# Nanobody mutations against a threonyl-tRNA synthetase editing domain

The binder covered a surface made mostly of β-strands, with a short acidic stretch of loop, on a threonyl-tRNA synthetase editing domain-containing protein. All structures and binding outcomes here were computed, not measured.

Target sequence: MKLLMFDTNEFWYKPFQKTLETAQTAVDEAAFADSLVIFVNVEEEDELQKDKSIRKAAENILWLAKKTGRTKVVLHSFAHLSESKSGIGFAEAALQGIRDRLAAKGLTVAITPFGYFLEFKIHVKGESLAKVWKSV

Starting nanobody: QVQLQESGGGLVQPGGSLRLSCAASGSVSYIFLMGWYRQDPGKGRELVALIRSFGSTDYAGSVKGRFTISRDNAKNTVYLEMSSLKPEDTAVYYCNAKGVSRDFENLEFWGQGTQVTVSS

Numbering is sequential along each chain and follows no antibody scheme. Mutations always refer to the binder, and each design was built from and compared with the best one so far, called the reference.

In the starting model, CDR1 lay over target residues 29–33, and CDR2 met target Glu10, Trp12, Lys14, Glu29 and Lys121. CDR3 reached target Asp28 and a largely nonpolar patch around target Phe32.

## Lys98→Ser, Val100→Trp, Asp103→His

In predicted binding, these mutations were a large step backward from the starting design. Lys98 had formed a salt bridge with target Asp28, while Val100 and Asp103 had only grazed the surface. The variant could not be placed reliably. Serine cannot keep the salt bridge and tryptophan may have been too bulky, but neither effect was isolated.

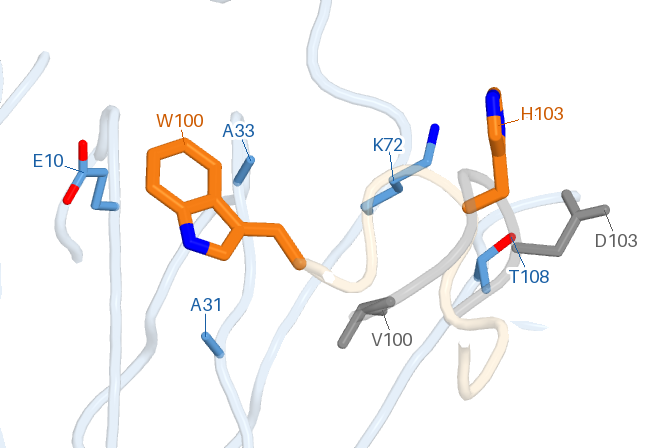
Val100→Trp and Asp103→His (old side chains gray, new orange) with target Glu10, Ala31, Ala33, Lys72 and Thr108 (blue). Each close-up shows one of several predicted models, with close polar atoms joined by dashes; the discussion ignores those that don't recur across predictions.

## Phe32→Tyr, Phe54→Leu, Val100→Ile

Carrying these mutations, the binder was severely impaired in predicted binding. Binder Phe32 and Phe54 had both rested against target Trp12, and Val100 had brushed target Ala31. No dependable binding mode emerged, perhaps because two aromatic partners of the same tryptophan were altered at once.

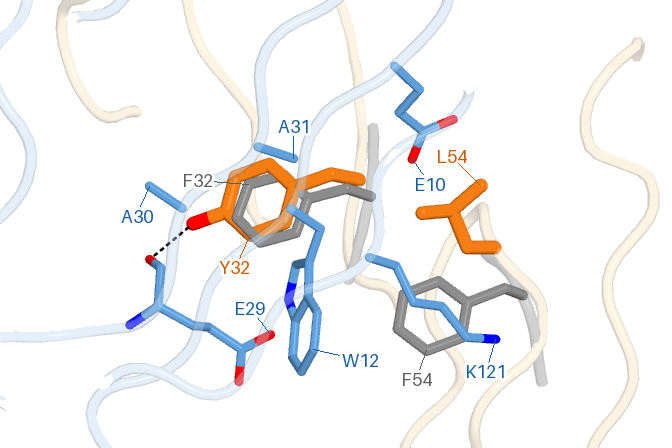
Phe32→Tyr and Phe54→Leu with target Trp12, Glu29, Ala30, Ala31 and Lys121.

## Leu33→Glu, Ser53→Glu, Arg102→Val

These changes seemed to hurt modelled binding badly. Leu33 had lain against target Glu29, Ser53 had hydrogen-bonded to target Glu10, and Arg102 had hardly reached target Lys72. The new complex was too uncertain to read, but placing two carboxylates beside target glutamates plausibly caused repulsion.

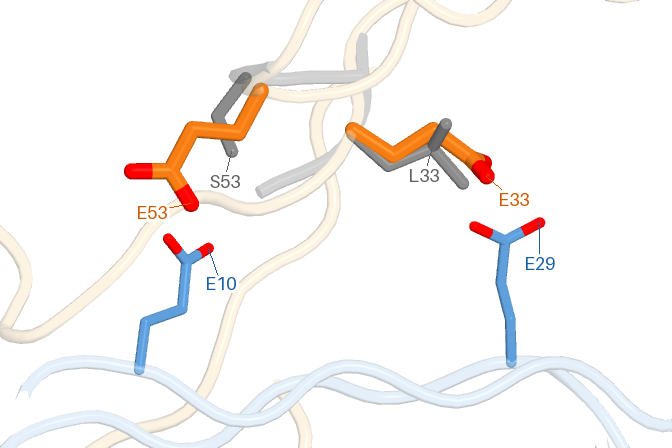
Ser53→Glu and Leu33→Glu, overlaid on the reference pose, with target Glu10 and Glu29.

## Arg52→Asn, Asp58→Leu, Arg102→Lys

This variant was predicted to bind far less strongly. Arg52 and Asp58 had formed salt bridges with target Glu29 and Lys14, respectively, and Arg52 had also leaned on target Trp12. No convincing complex was found. Removing those complementary charges seemed a likelier cause than the conservative swap at peripheral position 102.

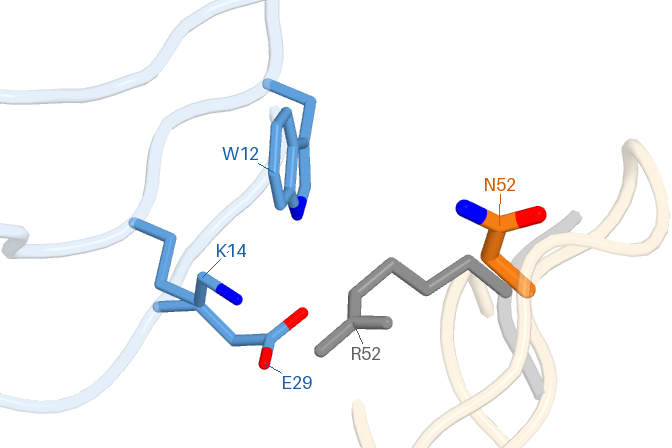
Arg52→Asn, overlaid on the reference pose, with target Trp12, Lys14 and Glu29.

## Arg102→Tyr

Predicted binding by the Arg102→Tyr variant resembled that of the reference. Where arginine had skimmed target Lys72, tyrosine packed against it and hydrogen-bonded to target Thr71. The added contacts brought no evident benefit, and the mutation was not kept.

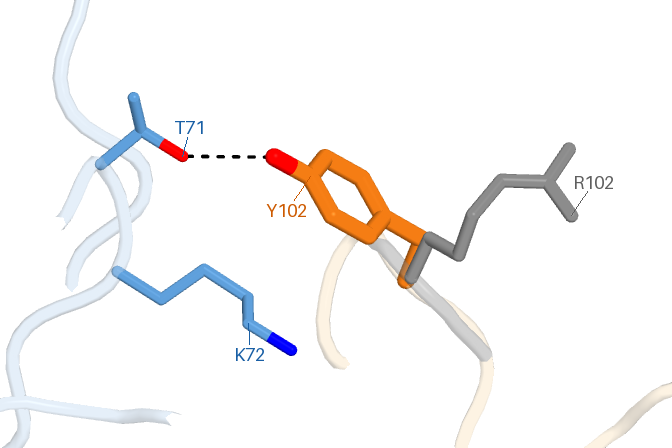
Arg102→Tyr with target Thr71 and Lys72.

## Tyr30→Arg, Val100→Pro, Phe104→Thr

With these mutations present, the binder's hold was expected to loosen. Arg30 traded tyrosine's packing and its hydrogen bond to target Glu10 for a salt bridge with target Asp34. Pro100 settled on target Phe32 and Ala33, and binder Ser101 gained a backbone hydrogen bond to target Ala31. However, small, polar Thr104 left the patch that phenylalanine had covered, including target Phe32, Val73, Val109 and Ala110, which may have outweighed the gains.

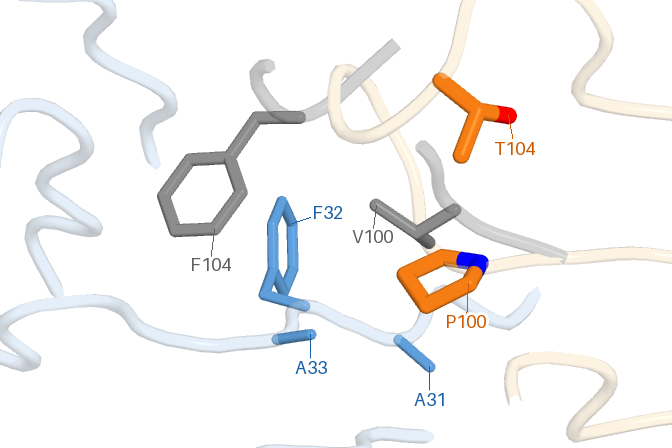
Phe104→Thr and Val100→Pro with target Ala31, Phe32 and Ala33, the old binder overlaid on the new pose.

## Leu33→Ser, Arg52→Gln, Asp58→Asn

In computed binding, this set was a major setback. Leu33 and Arg52 had both engaged target Glu29, and Asp58 had paired with target Lys14. The variant had no trustworthy placement. Neutral amides can hydrogen-bond but cannot form salt bridges, again suggesting that the charges mattered, although leucine was lost too.

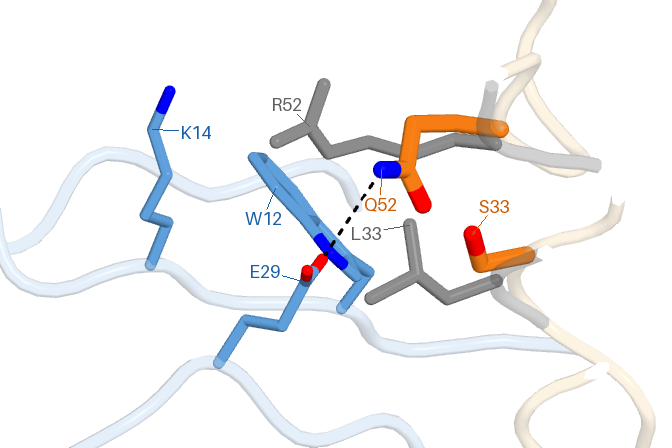
Arg52→Gln and Leu33→Ser with target Trp12, Lys14 and Glu29.

## Phe32→Trp, Leu33→Lys, Phe54→Trp

With these three residues replaced, the binder was impaired in predicted binding. Both tryptophans still met target Trp12 and Lys33 gained a salt bridge with target Glu29, but position 32 lost target Ala30. The larger rings may have fitted less well, though the contacts offered no clear explanation.

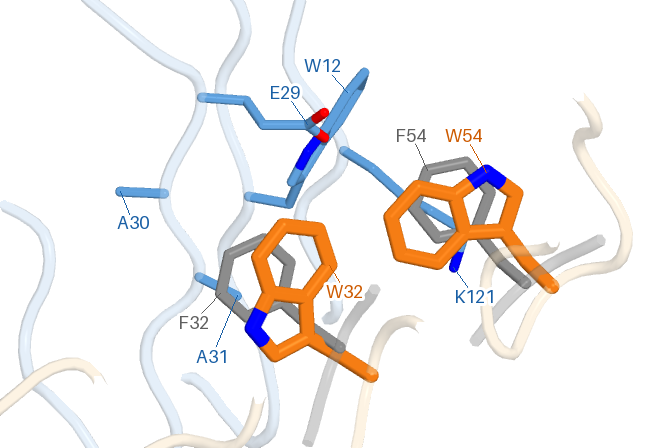
Phe32→Trp and Phe54→Trp with target Trp12, Glu29, Ala30, Ala31 and Lys121.

## Tyr30→Ser, Leu33→Phe, Asp103→Gly, Phe104→Tyr

These changes appeared to harm computed binding greatly. The binder shifted, with Phe33 lying across target Trp12 and Glu29–Ala31, while Ser30, Gly103 and Tyr104 made no lasting contact. The nonpolar patch may have disfavored tyrosine's hydroxyl, or the new ring at 33 may have displaced the binder.

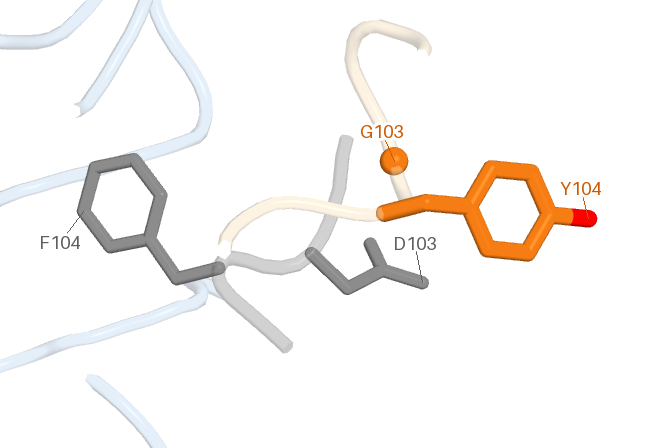
Phe104→Tyr and Asp103→Gly, the old binder overlaid on the new pose.

## Val100→Ile

The Val100→Ile variant was predicted to bind more strongly, and it became the reference. Valine had only brushed target Ala31, whereas isoleucine packed against target Ala30 and Phe32. One extra carbon probably closed a small nonpolar gap. This also suggested that the earlier design containing Val100→Ile had suffered from its other mutations.

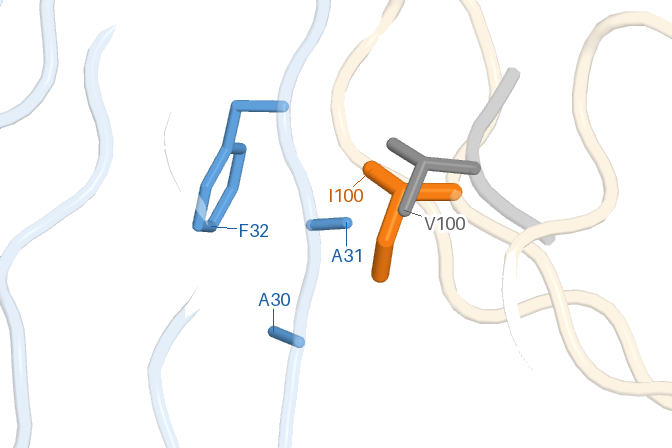
Val100→Ile with target Ala30, Ala31 and Phe32.

## Phe32→Tyr

Modelled binding by the Phe32→Tyr variant trailed that of the new reference. The ring kept target Ala30 and Ala31 but lost Trp12 and Glu29, and binder Ile100 lost target Ala30. Binder Tyr30 picked up target Glu10 and Ala31 without making up the difference. The added hydroxyl probably kept the ring from seating as phenylalanine had.

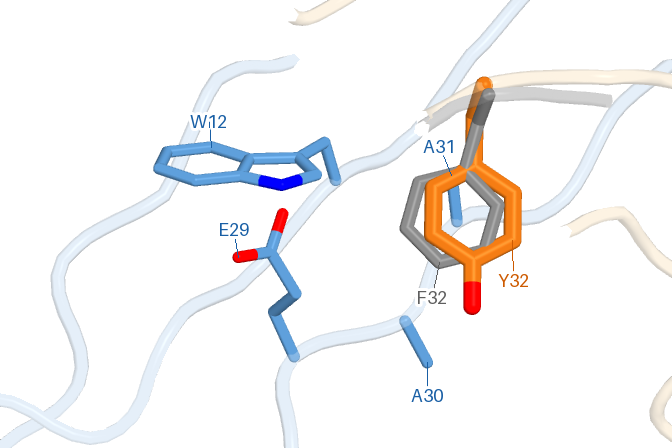
Binder Phe32→Tyr with target Trp12, Glu29, Ala30 and Ala31.

## Phe54→Ile, Asp58→Met, Asp103→Ala, Phe104→Leu

With this combination, the binder's grip was predicted to weaken sharply, and its position could not be established. The mutations removed the ring against target Trp12 and Lys121, the charge paired with target Lys14, and the ring on the nonpolar patch. Their separate costs could not be distinguished.

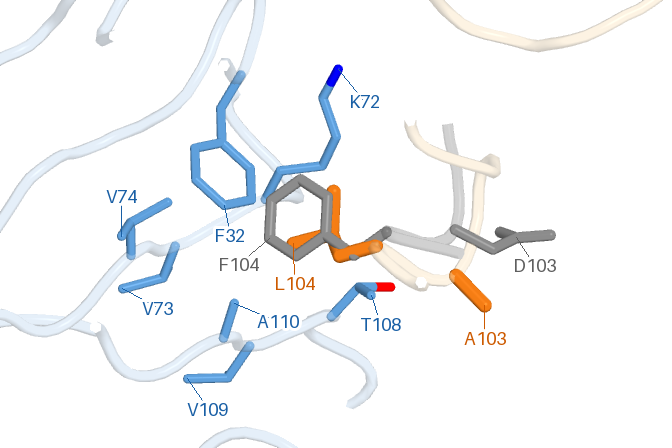
Phe104→Leu and Asp103→Ala with target Phe32, Lys72–Val74 and Thr108–Ala110.

## Asp103→Gly

In predicted binding, Asp103→Gly was a step backward from the reference. Both residues merely grazed target Thr108, but binder Ile100 lost its packing against target Ala30 and Phe32. The effect was probably indirect, with flexible glycine changing how CDR3 lay.

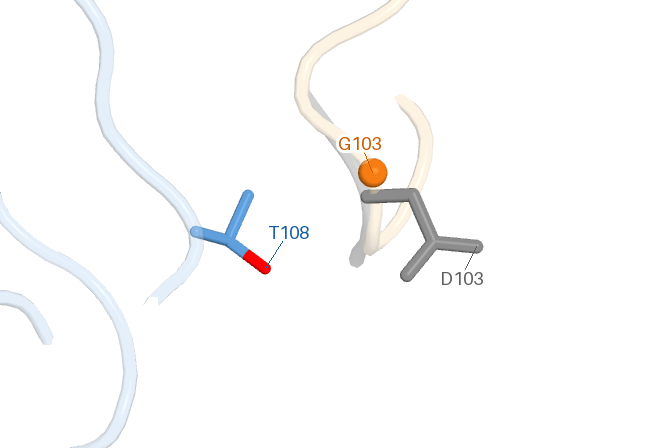
Asp103→Gly with target Thr108.

## Leu33→Ile, Ile100→Val, Arg102→Gly, Phe104→Leu

Carrying these mutations, the binder was weaker in modelled binding. Ile33 stayed on target Glu29, and Gly102 and binder Asn106 gained hydrogen bonds to target Lys72 and Ala31, respectively. However, Val100 exchanged target Ala30 and Phe32 for Ala31, and Leu104 lost target Val74, Val109 and Ala110. Shrinking two nonpolar side chains together probably cost too much packing.

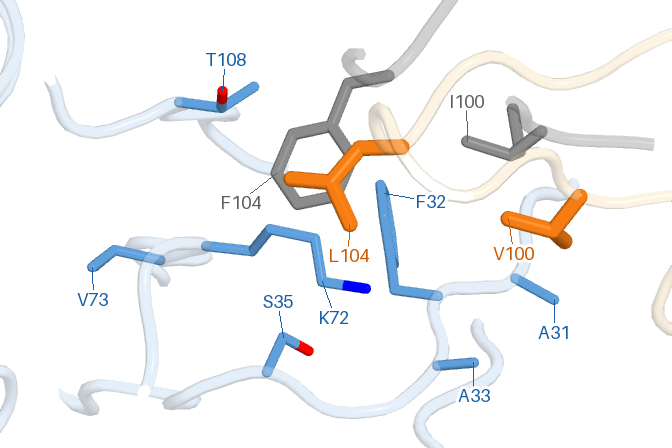
Phe104→Leu and Ile100→Val with target Ala31, Phe32, Lys72 and Thr108.

## Tyr30→His, Leu33→Ile, Asp103→Gly, Phe104→Leu

These changes seemed to help predicted binding, and all four entered the reference. Position 30 had no stable contact before or after, and Ile33 kept target Glu29. Leu104 held most of the nonpolar patch, this time including target Val109 and Ala110. Binder Ile100 exchanged target Ala30 for Ala33, binder Asn106 took up Ala30, and the backbone of binder Arg102 hydrogen-bonded to target Lys72, though binder Phe32 lost target Glu29.

Because Gly103 had hurt alone and Leu104 had appeared in poorer designs, the gain probably depended on the combination reseating CDR3.

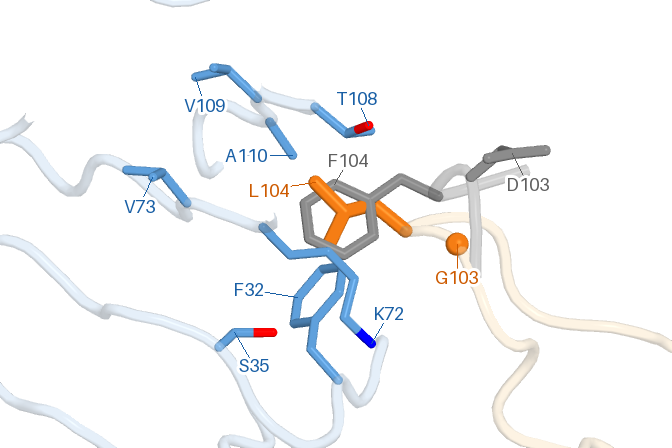
Phe104→Leu and Asp103→Gly with target Phe32, Lys72 and Thr108–Ala110.

## Ser29→Asp, Glu105→Arg, Asn106→Pro

This variant was computed to bind more strongly, and it became the reference. Ser29 had made no stable contact, whereas Asp29 formed a salt bridge with target Lys72. The binder shifted, and its His30 gained a hydrogen bond to target Glu10 and packing against target Ala31 and Phe32.

Position 105 stayed out of contact, and Pro106 gave up target Ala30 and Ala31. Binder Phe32 lost target Trp12, while binder Asp58 left both its partner, target Lys14, and the like charge of target Glu29. The new CDR1 contacts plausibly outweighed the losses, though no mutation was tested alone.

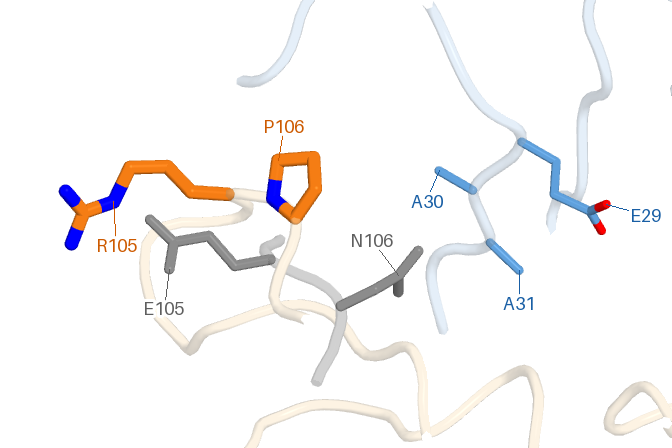
Asn106→Pro and Glu105→Arg with target Glu29, Ala30 and Ala31.

## Ile33→Arg

Predicted binding by the Ile33→Arg variant was about level with the reference, so isoleucine stayed. Packing against target Glu29 gave way to a salt bridge with it. The cost of stripping water from the charges may have cancelled their attraction.

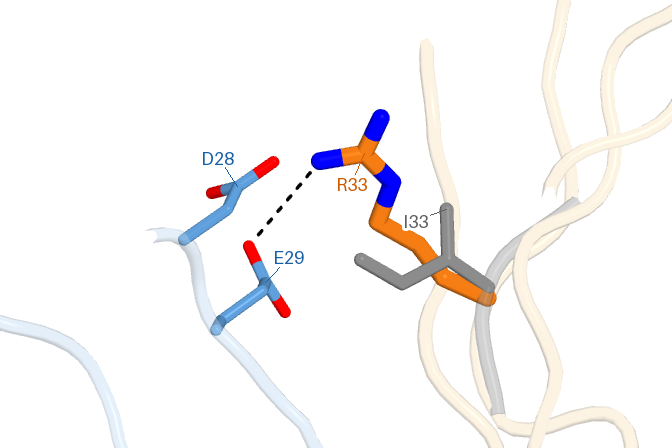
Ile33→Arg with target Asp28 and Glu29.

## The final design and what the target favored

The best design carried Ser29→Asp, Tyr30→His, Leu33→Ile, Val100→Ile, Asp103→Gly, Phe104→Leu, Glu105→Arg and Asn106→Pro. Its interface was modelled with confidence, and its predicted binding was far better than that of the starting nanobody.

Final sequence: QVQLQESGGGLVQPGGSLRLSCAASGSVDHIFIMGWYRQDPGKGRELVALIRSFGSTDYAGSVKGRFTISRDNAKNTVYLEMSSLKPEDTAVYYCNAKGISRGLRPLEFWGQGTQVTVSS

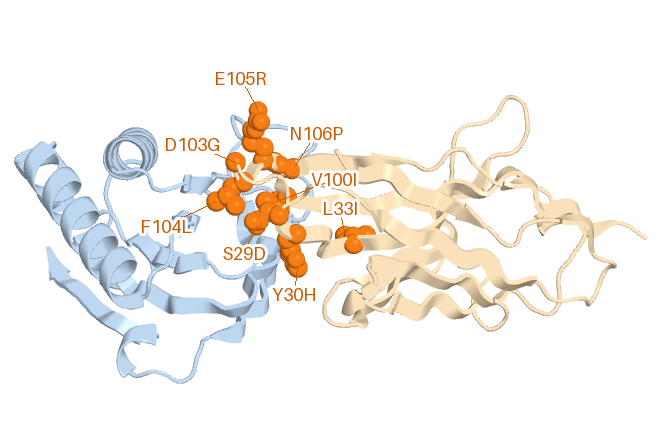
The final complex, with the target pale blue, the binder pale orange and the mutated side chains as orange spheres.

The predictions favored nonpolar CDR3 side chains around target Phe32: isoleucine at 100, and phenylalanine or a suitably seated leucine at 104, reaching target Val109 and Ala110. They also favored keeping phenylalanine at binder positions 32 and 54, over target Glu29–Ala31 and Trp12, respectively.

Around this packing, the preferred design matched the target's charges. Binder Asp29 paired with target Lys72, Arg52 with target Glu29 and Lys98 with target Asp28, while binder His30 and Ser53 hydrogen-bonded to target Glu10.

The predictions disfavored tyrosine at binder position 32. On the evidence of combined mutations only, they also disfavored acids facing target Glu10 and Glu29, removal of the charges at 52, 58 or 98, tryptophans at 32 and 54, and hydroxyl-bearing residues at 104. An extra polar contact at 33 or 102 did not by itself improve predicted binding.